Researcher: The target is a PPC domain-containing DNA-binding protein from Chryseobacterium: MNSQIVTGNLWTAHKIEDCYIVKLQDKANITEALNDFIAYEKIKSGNISGVGIVKEMTLRFLDPTVKQYLYTHLNNPIDVQDISGCISESEGKPVLFLNATMEWKNETTLSGQLMDAKVYGCTEFLFYSINNTEMFTEKCLNLGKTSSWSFN

The starting nanobody, numbered sequentially along its chain, is: QVQLVESGGRLVQTGGSLRLSCAASGDTLSDYDFGWFRQAPGKEREFVAAIRSDGNTTYYADSVAGRFTISRDNAKNTVALQMNSLKPEDTAIYYCAAARGNGRLGDYSYWGQGTQVTVSS

The predicted pose of the binder on its target:
Amino acid sequence: MNSQIVTGNLWTAHKIEDCYIVKLQDKANITEALNDFIAYEKIKSGNISGVGIVKEMTLRFLDPTVKQYLYTHLNNPIDVQDISGCISESEGKPVLFLNATMEWKNETTLSGQLMDAKVYGCTEFLFYSINNTEMFTEKCLNLGKTSSWSFN
Amino acid sequence: QVQLVESGGRLVQTGGSLRLSCAASGDTLSDYDFGWFRQAPGKEREFVAAIRSDGNTTYYADSVAGRFTISRDNAKNTVALQMNSLKPEDTAIYYCAAARGNGRLGDYSYWGQGTQVTVSS
Repeated sequence: MNSQIVTGNLWTAHKIEDCYIVKLQDKANITEALNDFIAYEKIKSGNISGVGIVKEMTLRFLDPTVKQYLYTHLNNPIDVQDISGCISESEGKPVLFLNATMEWKNETTLSGQLMDAKVYGCTEFLFYSINNTEMFTEKCLNLGKTSSWSFN
Repeated sequence: QVQLVESGGRLVQTGGSLRLSCAASGDTLSDYDFGWFRQAPGKEREFVAAIRSDGNTTYYADSVAGRFTISRDNAKNTVALQMNSLKPEDTAIYYCAAARGNGRLGDYSYWGQGTQVTVSS
């Protein structure tokens, strides 16, 4: 079993064959850190998933009440139950799409495209490499358009 | 009962900035969510921005995200909308609205009279 540790700015990755366990340090900007990992390891395509507590989070989602896509900014730390997404090539460059899901006030679920967030403590991701096909690329680029509901 | 009075709307040039204010009076306003809506001639009223009673959760329509900032001052009972990088399509009557906290984003019970914002080319 091949394994190695790679270290970058505010992130550490443990590579095991085609899989990475990527840990982001406290205060890391998630999108900046993950994109740095992607560039450093020359990732072109695959799926990524993670969990953790984040703050200063920006989500984009469709709100059914106002029937519009909205950006919400959540400043306080919140436990995100699922951060999932993909990496795919668009015009020769890797692009990262993330979706976050969390329980919100009064037992509601909030889900949407994770535009940015800052790590509060530690956030851990699992990356699997997947061959970049036209079908995968199209599906990945559409992940950020997944609808979510704000349950207040 | 809550009463809302908007102010600050005027004519500005494309690329300019403008700050709208909403003075609120009535019940214990710290328990209320506040929002801004706008309506252009011939169009339906649309959501612009909202801020929850906790002061830490804000919402923005896709069309204004990154350009507009909503804020509140519970000591002064005011809600503000800072509008930057204004575009002609931002031309509308802007309305302040309020709802008791824990409500749905779009269930606003109290509305102001509106203030006109005009963005010239």

Modeller: Every structure and binding effect discussed here is a computed prediction, not a measurement.

Researcher: Should I prioritize nanobody arginine 52 to lysine with leucine 105 to valine? Arg52 has no steady contact, and Leu105 grazes target Asp63 and Leu70.

Modeller: No, predicted binding falls sharply, so the starting design remains the current lead. No reliable pose emerges to explain why these conservative changes cost so much.

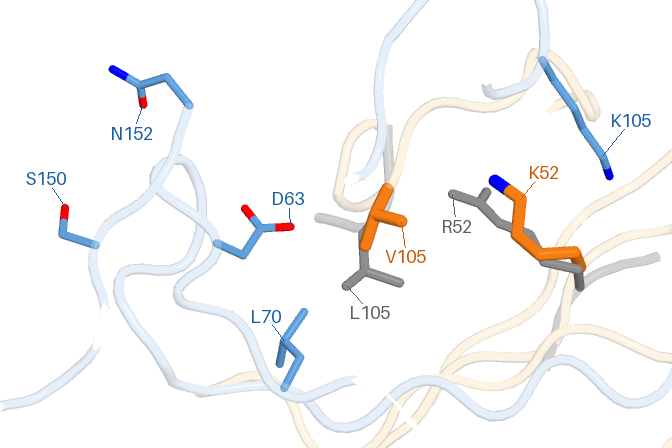
Leucine 105 to valine and arginine 52 to lysine, with old side chains gray, new ones orange, and target residues including Asp63, Leu70 and Lys105 blue. In every panel, a dashed line is a polar contact in that particular model; only those that persist from model to model count as bonds in the text.

Researcher: Would aspartate 54 to tryptophan with asparagine 56 to histidine bind better or worse? Asp54 brushes target Lys105, while Asn56 pairs backbones with target Asn75 and rests against Asn76.

Modeller: Far worse, in the prediction, with no dependable pose. The larger rings may fit poorly, but neither can be singled out.

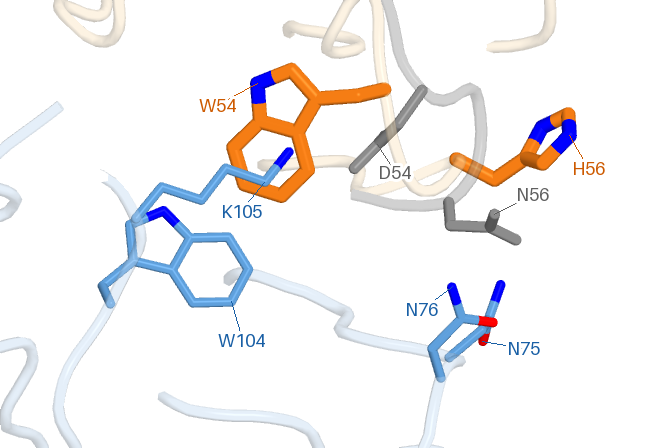
Aspartate 54 to tryptophan and asparagine 56 to histidine, overlaid on the earlier pose, with target Asn75, Asn76 and Lys105.

Researcher: How does arginine 104 to threonine compare with the current lead? Arg104 lightly touches target Thr65 and Asn152.

Modeller: It is predicted to bind much more weakly. Its placement is uncertain, and the arginine's faint contacts don't explain the drop.

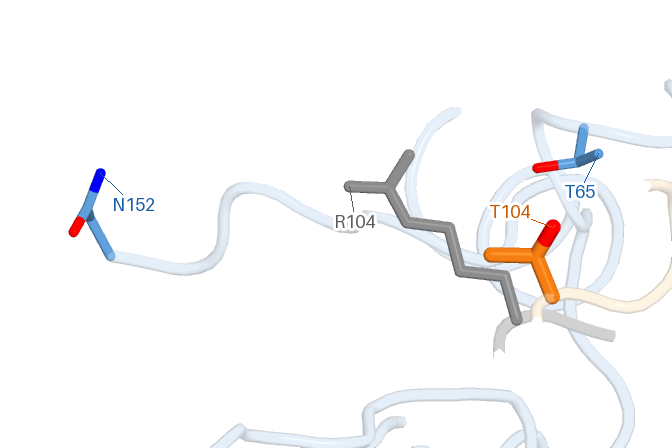
Arginine 104 to threonine, with target Thr65 and Asn152.

Researcher: What does asparagine 56 to serine do alone, at the contact with target Asn75 and Asn76?

Modeller: It severely impairs modelled binding and leaves no convincing pose. Serine could make the same backbone hydrogen bond, so the asparagine side chain probably matters.

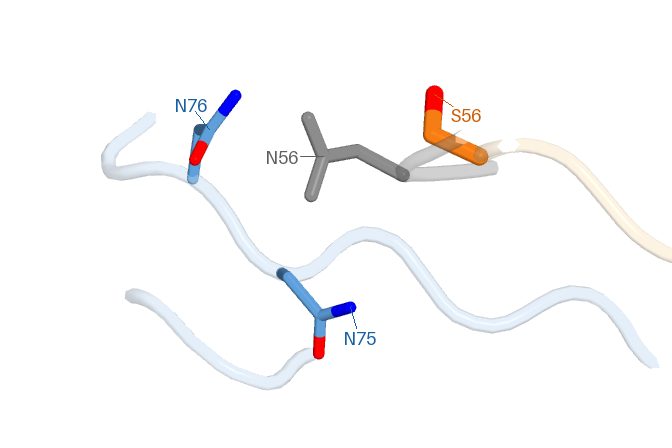
Asparagine 56 to serine, with target Asn75 and Asn76.

Researcher: Is binding preserved with threonine 58 to serine and tyrosine 59 to lysine? Thr58's backbone hydrogen-bonds to target Thr72 and His73, and Tyr59 lies against target Phe61 and Thr72.

Modeller: No, predicted binding is reduced, and the pose is unclear. Serine favors an extended backbone less than threonine does, which might contribute.

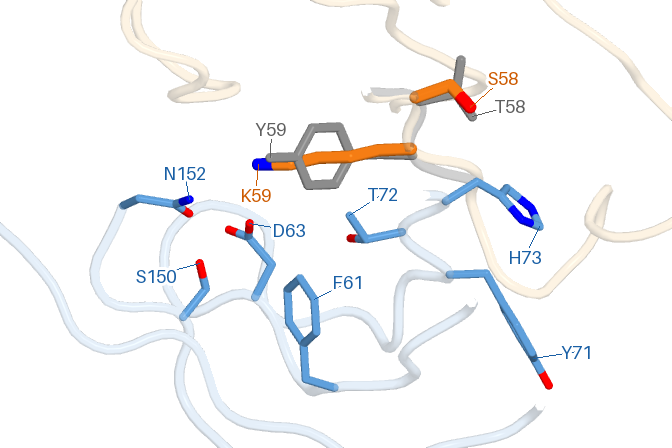
Tyrosine 59 to lysine and threonine 58 to serine, with target Phe61, Thr72 and His73.

Researcher: What do you predict for tyrosine 59 to asparagine with glycine 103 to lysine? Tyr59 meets target Phe61 and Thr72, while Gly103, in CDR3, has no steady partner.

Modeller: Probably stronger engagement, and this candidate becomes the current lead. Asn59 hydrogen-bonds to target Thr72, while nanobody Thr58 loses its bond there. The backbone of nanobody Phe47 gains one to target Gln68. A small polar side chain may suit Thr72, though Lys103 could contribute despite making no lasting contact.

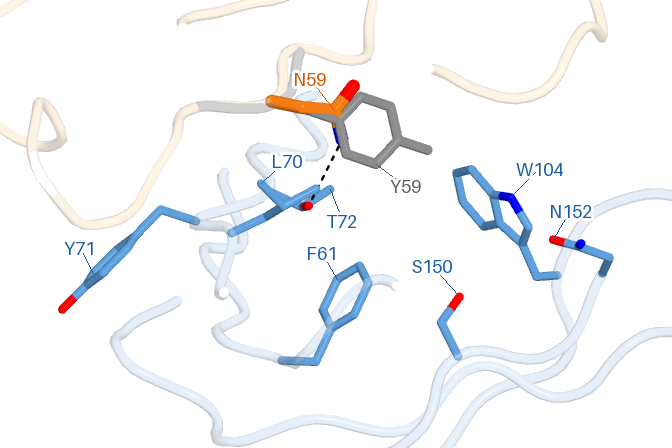
Tyrosine 59 to asparagine, with target Phe61 and Thr72.

Researcher: Should I prioritize threonine 57 to asparagine? Thr57, in CDR2, sits against target Leu74.

Modeller: No, expected binding falls. Asn57 still meets Leu74, so the contacts don't explain it.

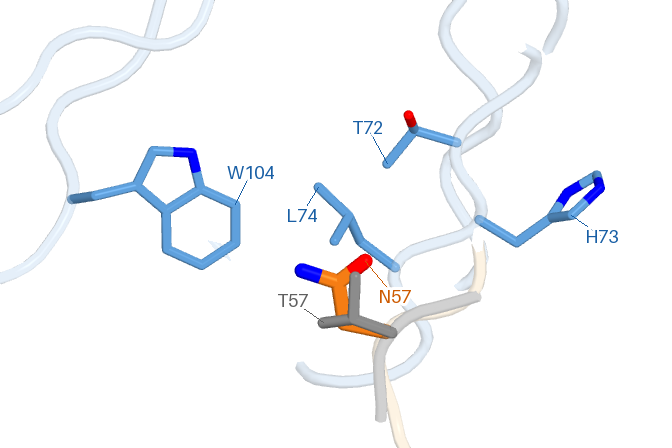
Threonine 57 to asparagine, with target Leu74 and Trp104.

Researcher: Would threonine 57 to serine with leucine 105 to phenylalanine be better or worse? Thr57 contacts target Leu74, and Leu105 skims target Asp63, Thr65, Val66 and Leu70.

Modeller: Predicted binding is far worse, with no trustworthy pose. Either losing threonine's methyl group or crowding CDR3 with a ring could be responsible.

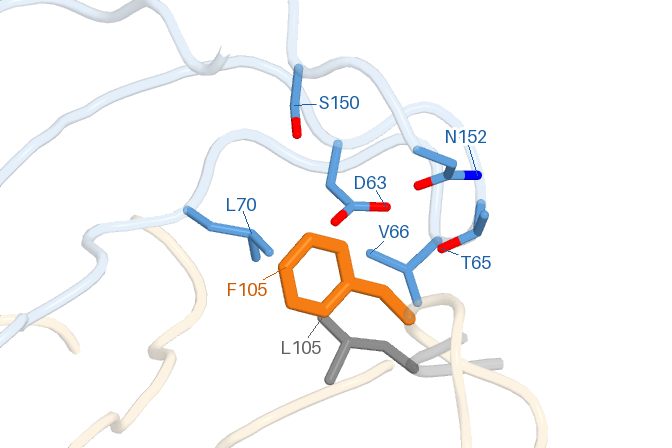
Leucine 105 to phenylalanine, overlaid on the earlier pose, with target Asp63, Thr65, Val66 and Leu70.

Researcher: How does asparagine 56 to glycine with asparagine 59 to tyrosine compare? Asn56 holds target Asn75 and Asn76, and Asn59 bonds to target Thr72.

Modeller: It is modelled to bind more weakly than the current lead. Tyr59 regains its old contacts, and nanobody Thr58 its bond to Thr72. But Gly56 disengages, and nanobody Thr57 and Thr58 lose target Leu74 and His73 respectively, suggesting that this part of CDR2 peels away.

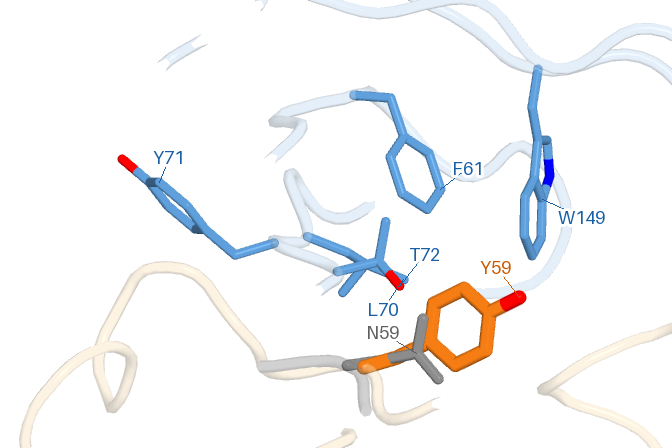
Asparagine 59 to tyrosine, with target Phe61 and Thr72.

Researcher: What does aspartate 54 to serine with asparagine 56 to glycine do? Asp54 now forms a salt bridge with target Lys105, and Asn56 meets target Asn75 and Asn76.

Modeller: It greatly impairs predicted binding, and the pose is unresolved. Removing a charge pair while making the loop more flexible is a plausible cause.

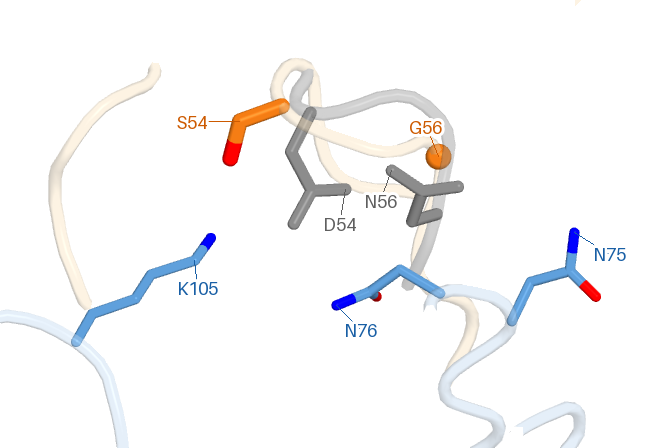
Asparagine 56 to glycine and aspartate 54 to serine, overlaid on the earlier pose, with target Asn75, Asn76 and Lys105.

Researcher: Is binding preserved with asparagine 59 to phenylalanine and arginine 104 to glutamate? Asn59 bonds to target Thr72, and Arg104 now leans on target Thr65.

Modeller: No, computed binding is reduced. Glu104 keeps the Thr65 contact, Phe59 lies against target Phe61 and Thr72, and nanobody Thr58 regains its bond to Thr72. Position 59 may prefer a hydrogen bond to aromatic packing, though the charge reversal could also matter.

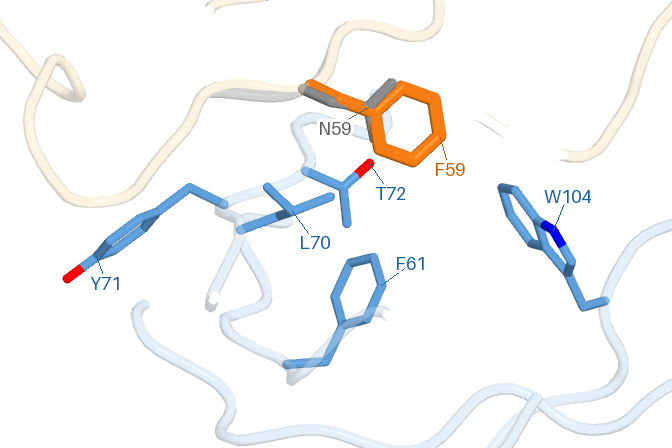
Asparagine 59 to phenylalanine, with target Phe61 and Thr72.

Researcher: What do you predict for tyrosine 108 to tryptophan? This CDR3 residue has no steady target contact.

Modeller: Probably stronger engagement, making this the current lead. Trp108 has no steady contact either, but nanobody Gly106 gains a backbone hydrogen bond to target Thr65, and nanobody Asp54 settles against target Lys105. The effect may be indirect, through loop shape.

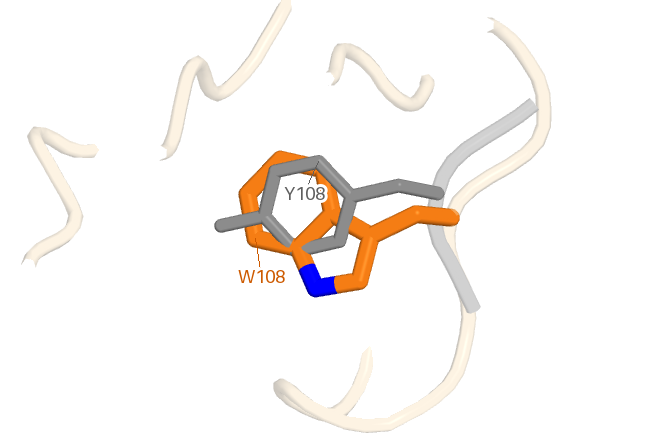
Tyrosine 108 to tryptophan, with no target residue close enough to draw.

Researcher: Should I prioritize threonine 57 to glutamate with arginine 104 to serine? Thr57 now touches target Leu74 and Trp104, and Arg104 rests on target Thr65.

Modeller: Yes, predicted binding rises greatly, and both mutations enter the current lead. Glu57 lies against target Thr72, Leu74 and Trp104, and takes over the salt bridge to target Lys105 from nanobody Asp54. Nanobody Arg52 now sits near that lysine, a like charge, while Ser104 only grazes Thr65. Glutamate's combination of reach, packing and charge likely helps, although its effect isn't isolated.

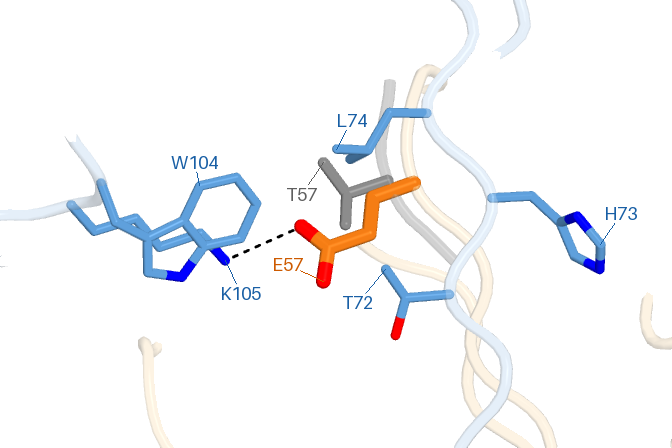
Threonine 57 to glutamate, with target Thr72, Leu74, Trp104 and Lys105.

Researcher: Would threonine 58 to alanine with glycine 106 to arginine bind better or worse? The existing backbones bond to target His73 and Thr65, respectively.

Modeller: Far worse, by prediction. Ala58 keeps its bond, and Arg106 presses against Thr65 and bonds to its backbone. However, nanobody Phe47 loses target Val66 and Gln68, so the bulky arginine may displace that neighboring patch.

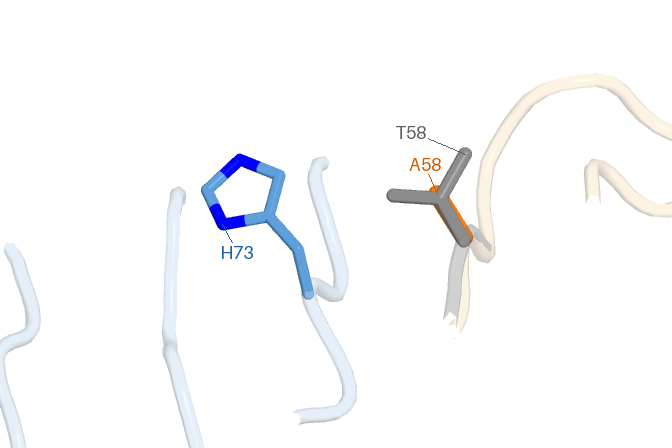
Threonine 58 to alanine, with target His73.

Researcher: How does asparagine 56 to glycine with lysine 103 to proline compare? Asn56 engages target Asn75 and Asn76, while Lys103 has no regular partner.

Modeller: Expected binding is weaker. Gly56 keeps the backbone bond to Asn75 but loses Asn76, again suggesting a role for the side chain. Pro103 makes no steady contact but might constrain CDR3.

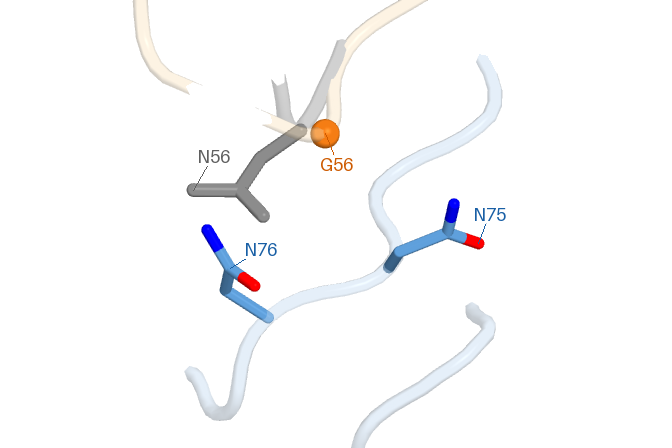
Asparagine 56 to glycine, with target Asn75 and Asn76.

Researcher: Starting from those same contacts, what does asparagine 56 to aspartate with lysine 103 to tyrosine do?

Modeller: It strongly impairs predicted binding. Asp56 hydrogen-bonds to target Asn75 and Asn76, and Tyr103 brushes target Phe151. Yet the backbone pairing with Asn75 disappears, as does nanobody Gly106's bond to target Thr65. The new bonds apparently don't compensate.

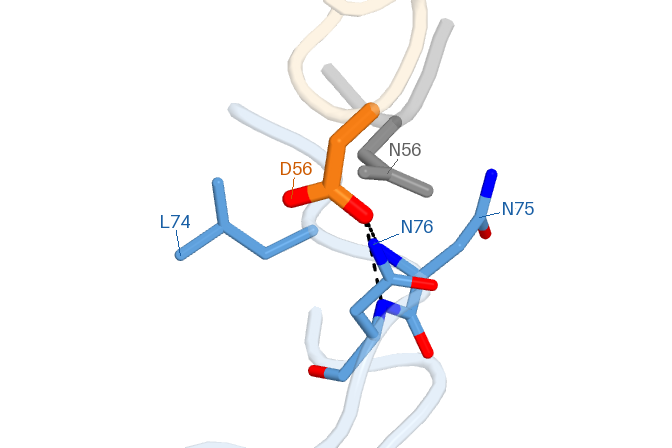
Asparagine 56 to aspartate, with target Leu74, Asn75 and Asn76.

Researcher: Is binding preserved with glycine 55 to tyrosine and lysine 103 to arginine? Gly55 just reaches target Asn75, and Lys103 has no stable contact.

Modeller: No, modelled binding is reduced. Neither new residue holds onto the target. Glycine may allow a CDR2 turn that tyrosine strains, but the contacts don't settle it.

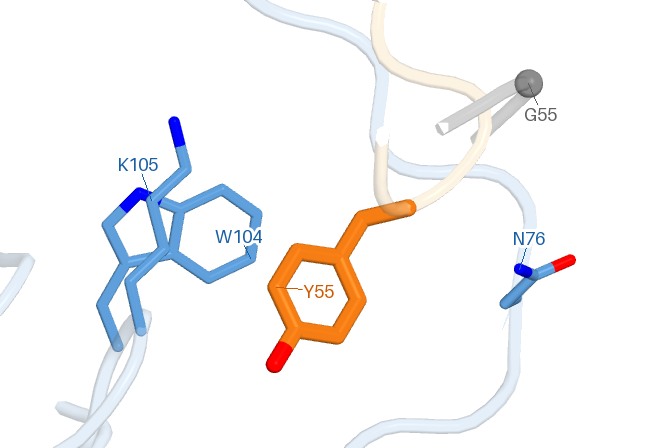
Glycine 55 to tyrosine, with the old binder overlaid on the new pose, beside target Asn76, Trp104 and Lys105.

Researcher: What do you predict for glutamate 57 to arginine with leucine 105 to alanine? Glu57 meets target Thr72, Leu74, Trp104 and Lys105, while Leu105 skims target Asp63, Thr65, Val66 and Leu70.

Modeller: Probably much weaker engagement, with no credible pose. Arginine would likely turn attraction to target Lys105 into repulsion, and shortening the leucine may add to the loss.

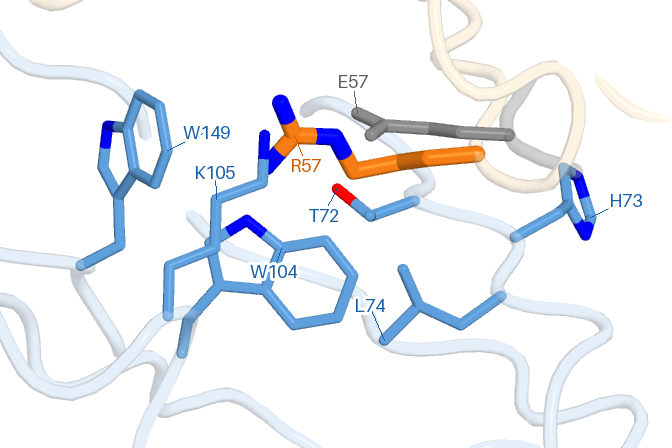
Glutamate 57 to arginine, with target Leu74, Trp104 and Lys105.

Researcher: Which candidate is best overall?

Modeller: The one carrying threonine 57 to glutamate, tyrosine 59 to asparagine, glycine 103 to lysine, arginine 104 to serine and tyrosine 108 to tryptophan. It has a confidently modelled interface and far better predicted binding than the start.

Its sequence is: QVQLVESGGRLVQTGGSLRLSCAASGDTLSDYDFGWFRQAPGKEREFVAAIRSDGNETNYADSVAGRFTISRDNAKNTVALQMNSLKPEDTAIYYCAAARGNKSLGDWSYWGQGTQVTVSS

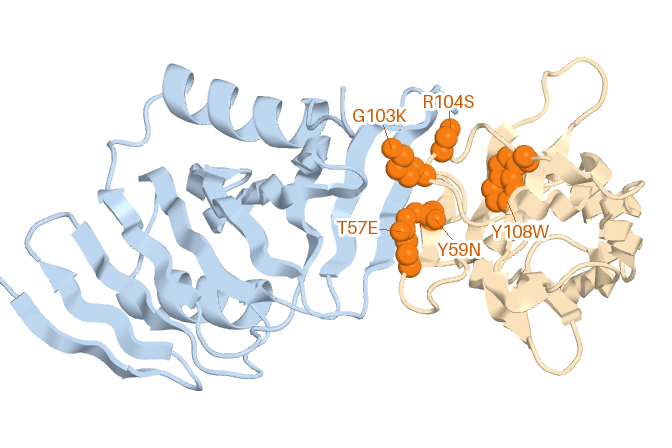
The final complex, with the target pale blue, the binder pale orange and side chains differing from the start as orange spheres.

Researcher: What does this target want from a binder?

Modeller: The predictions favor backbone pairing along its strand and adjoining loop: nanobody Asn56, Thr58, Tyr60 and Asp62 with target Asn75, His73, Tyr71 and Tyr69, respectively. In the nanobody framework, acidic Asp62 also pairs with target Arg60, aromatic Phe47 covers target Val66 and Leu70, and small Ala65 meets target Tyr71, though no mutation tests these.

In the nanobody loops, they favor asparagine at 56, glutamate at 57 to reach target Lys105, small polar asparagine at 59 for target Thr72, glycine at 106 beside target Thr65, and tryptophan at 108. They disfavor replacing Asn56, asparagine at 57 and threonine at 104. On the weaker evidence of paired mutations, they also disfavor positive charge at 57, aromatics at 59, bulk at 55 or 106, and replacing Leu105.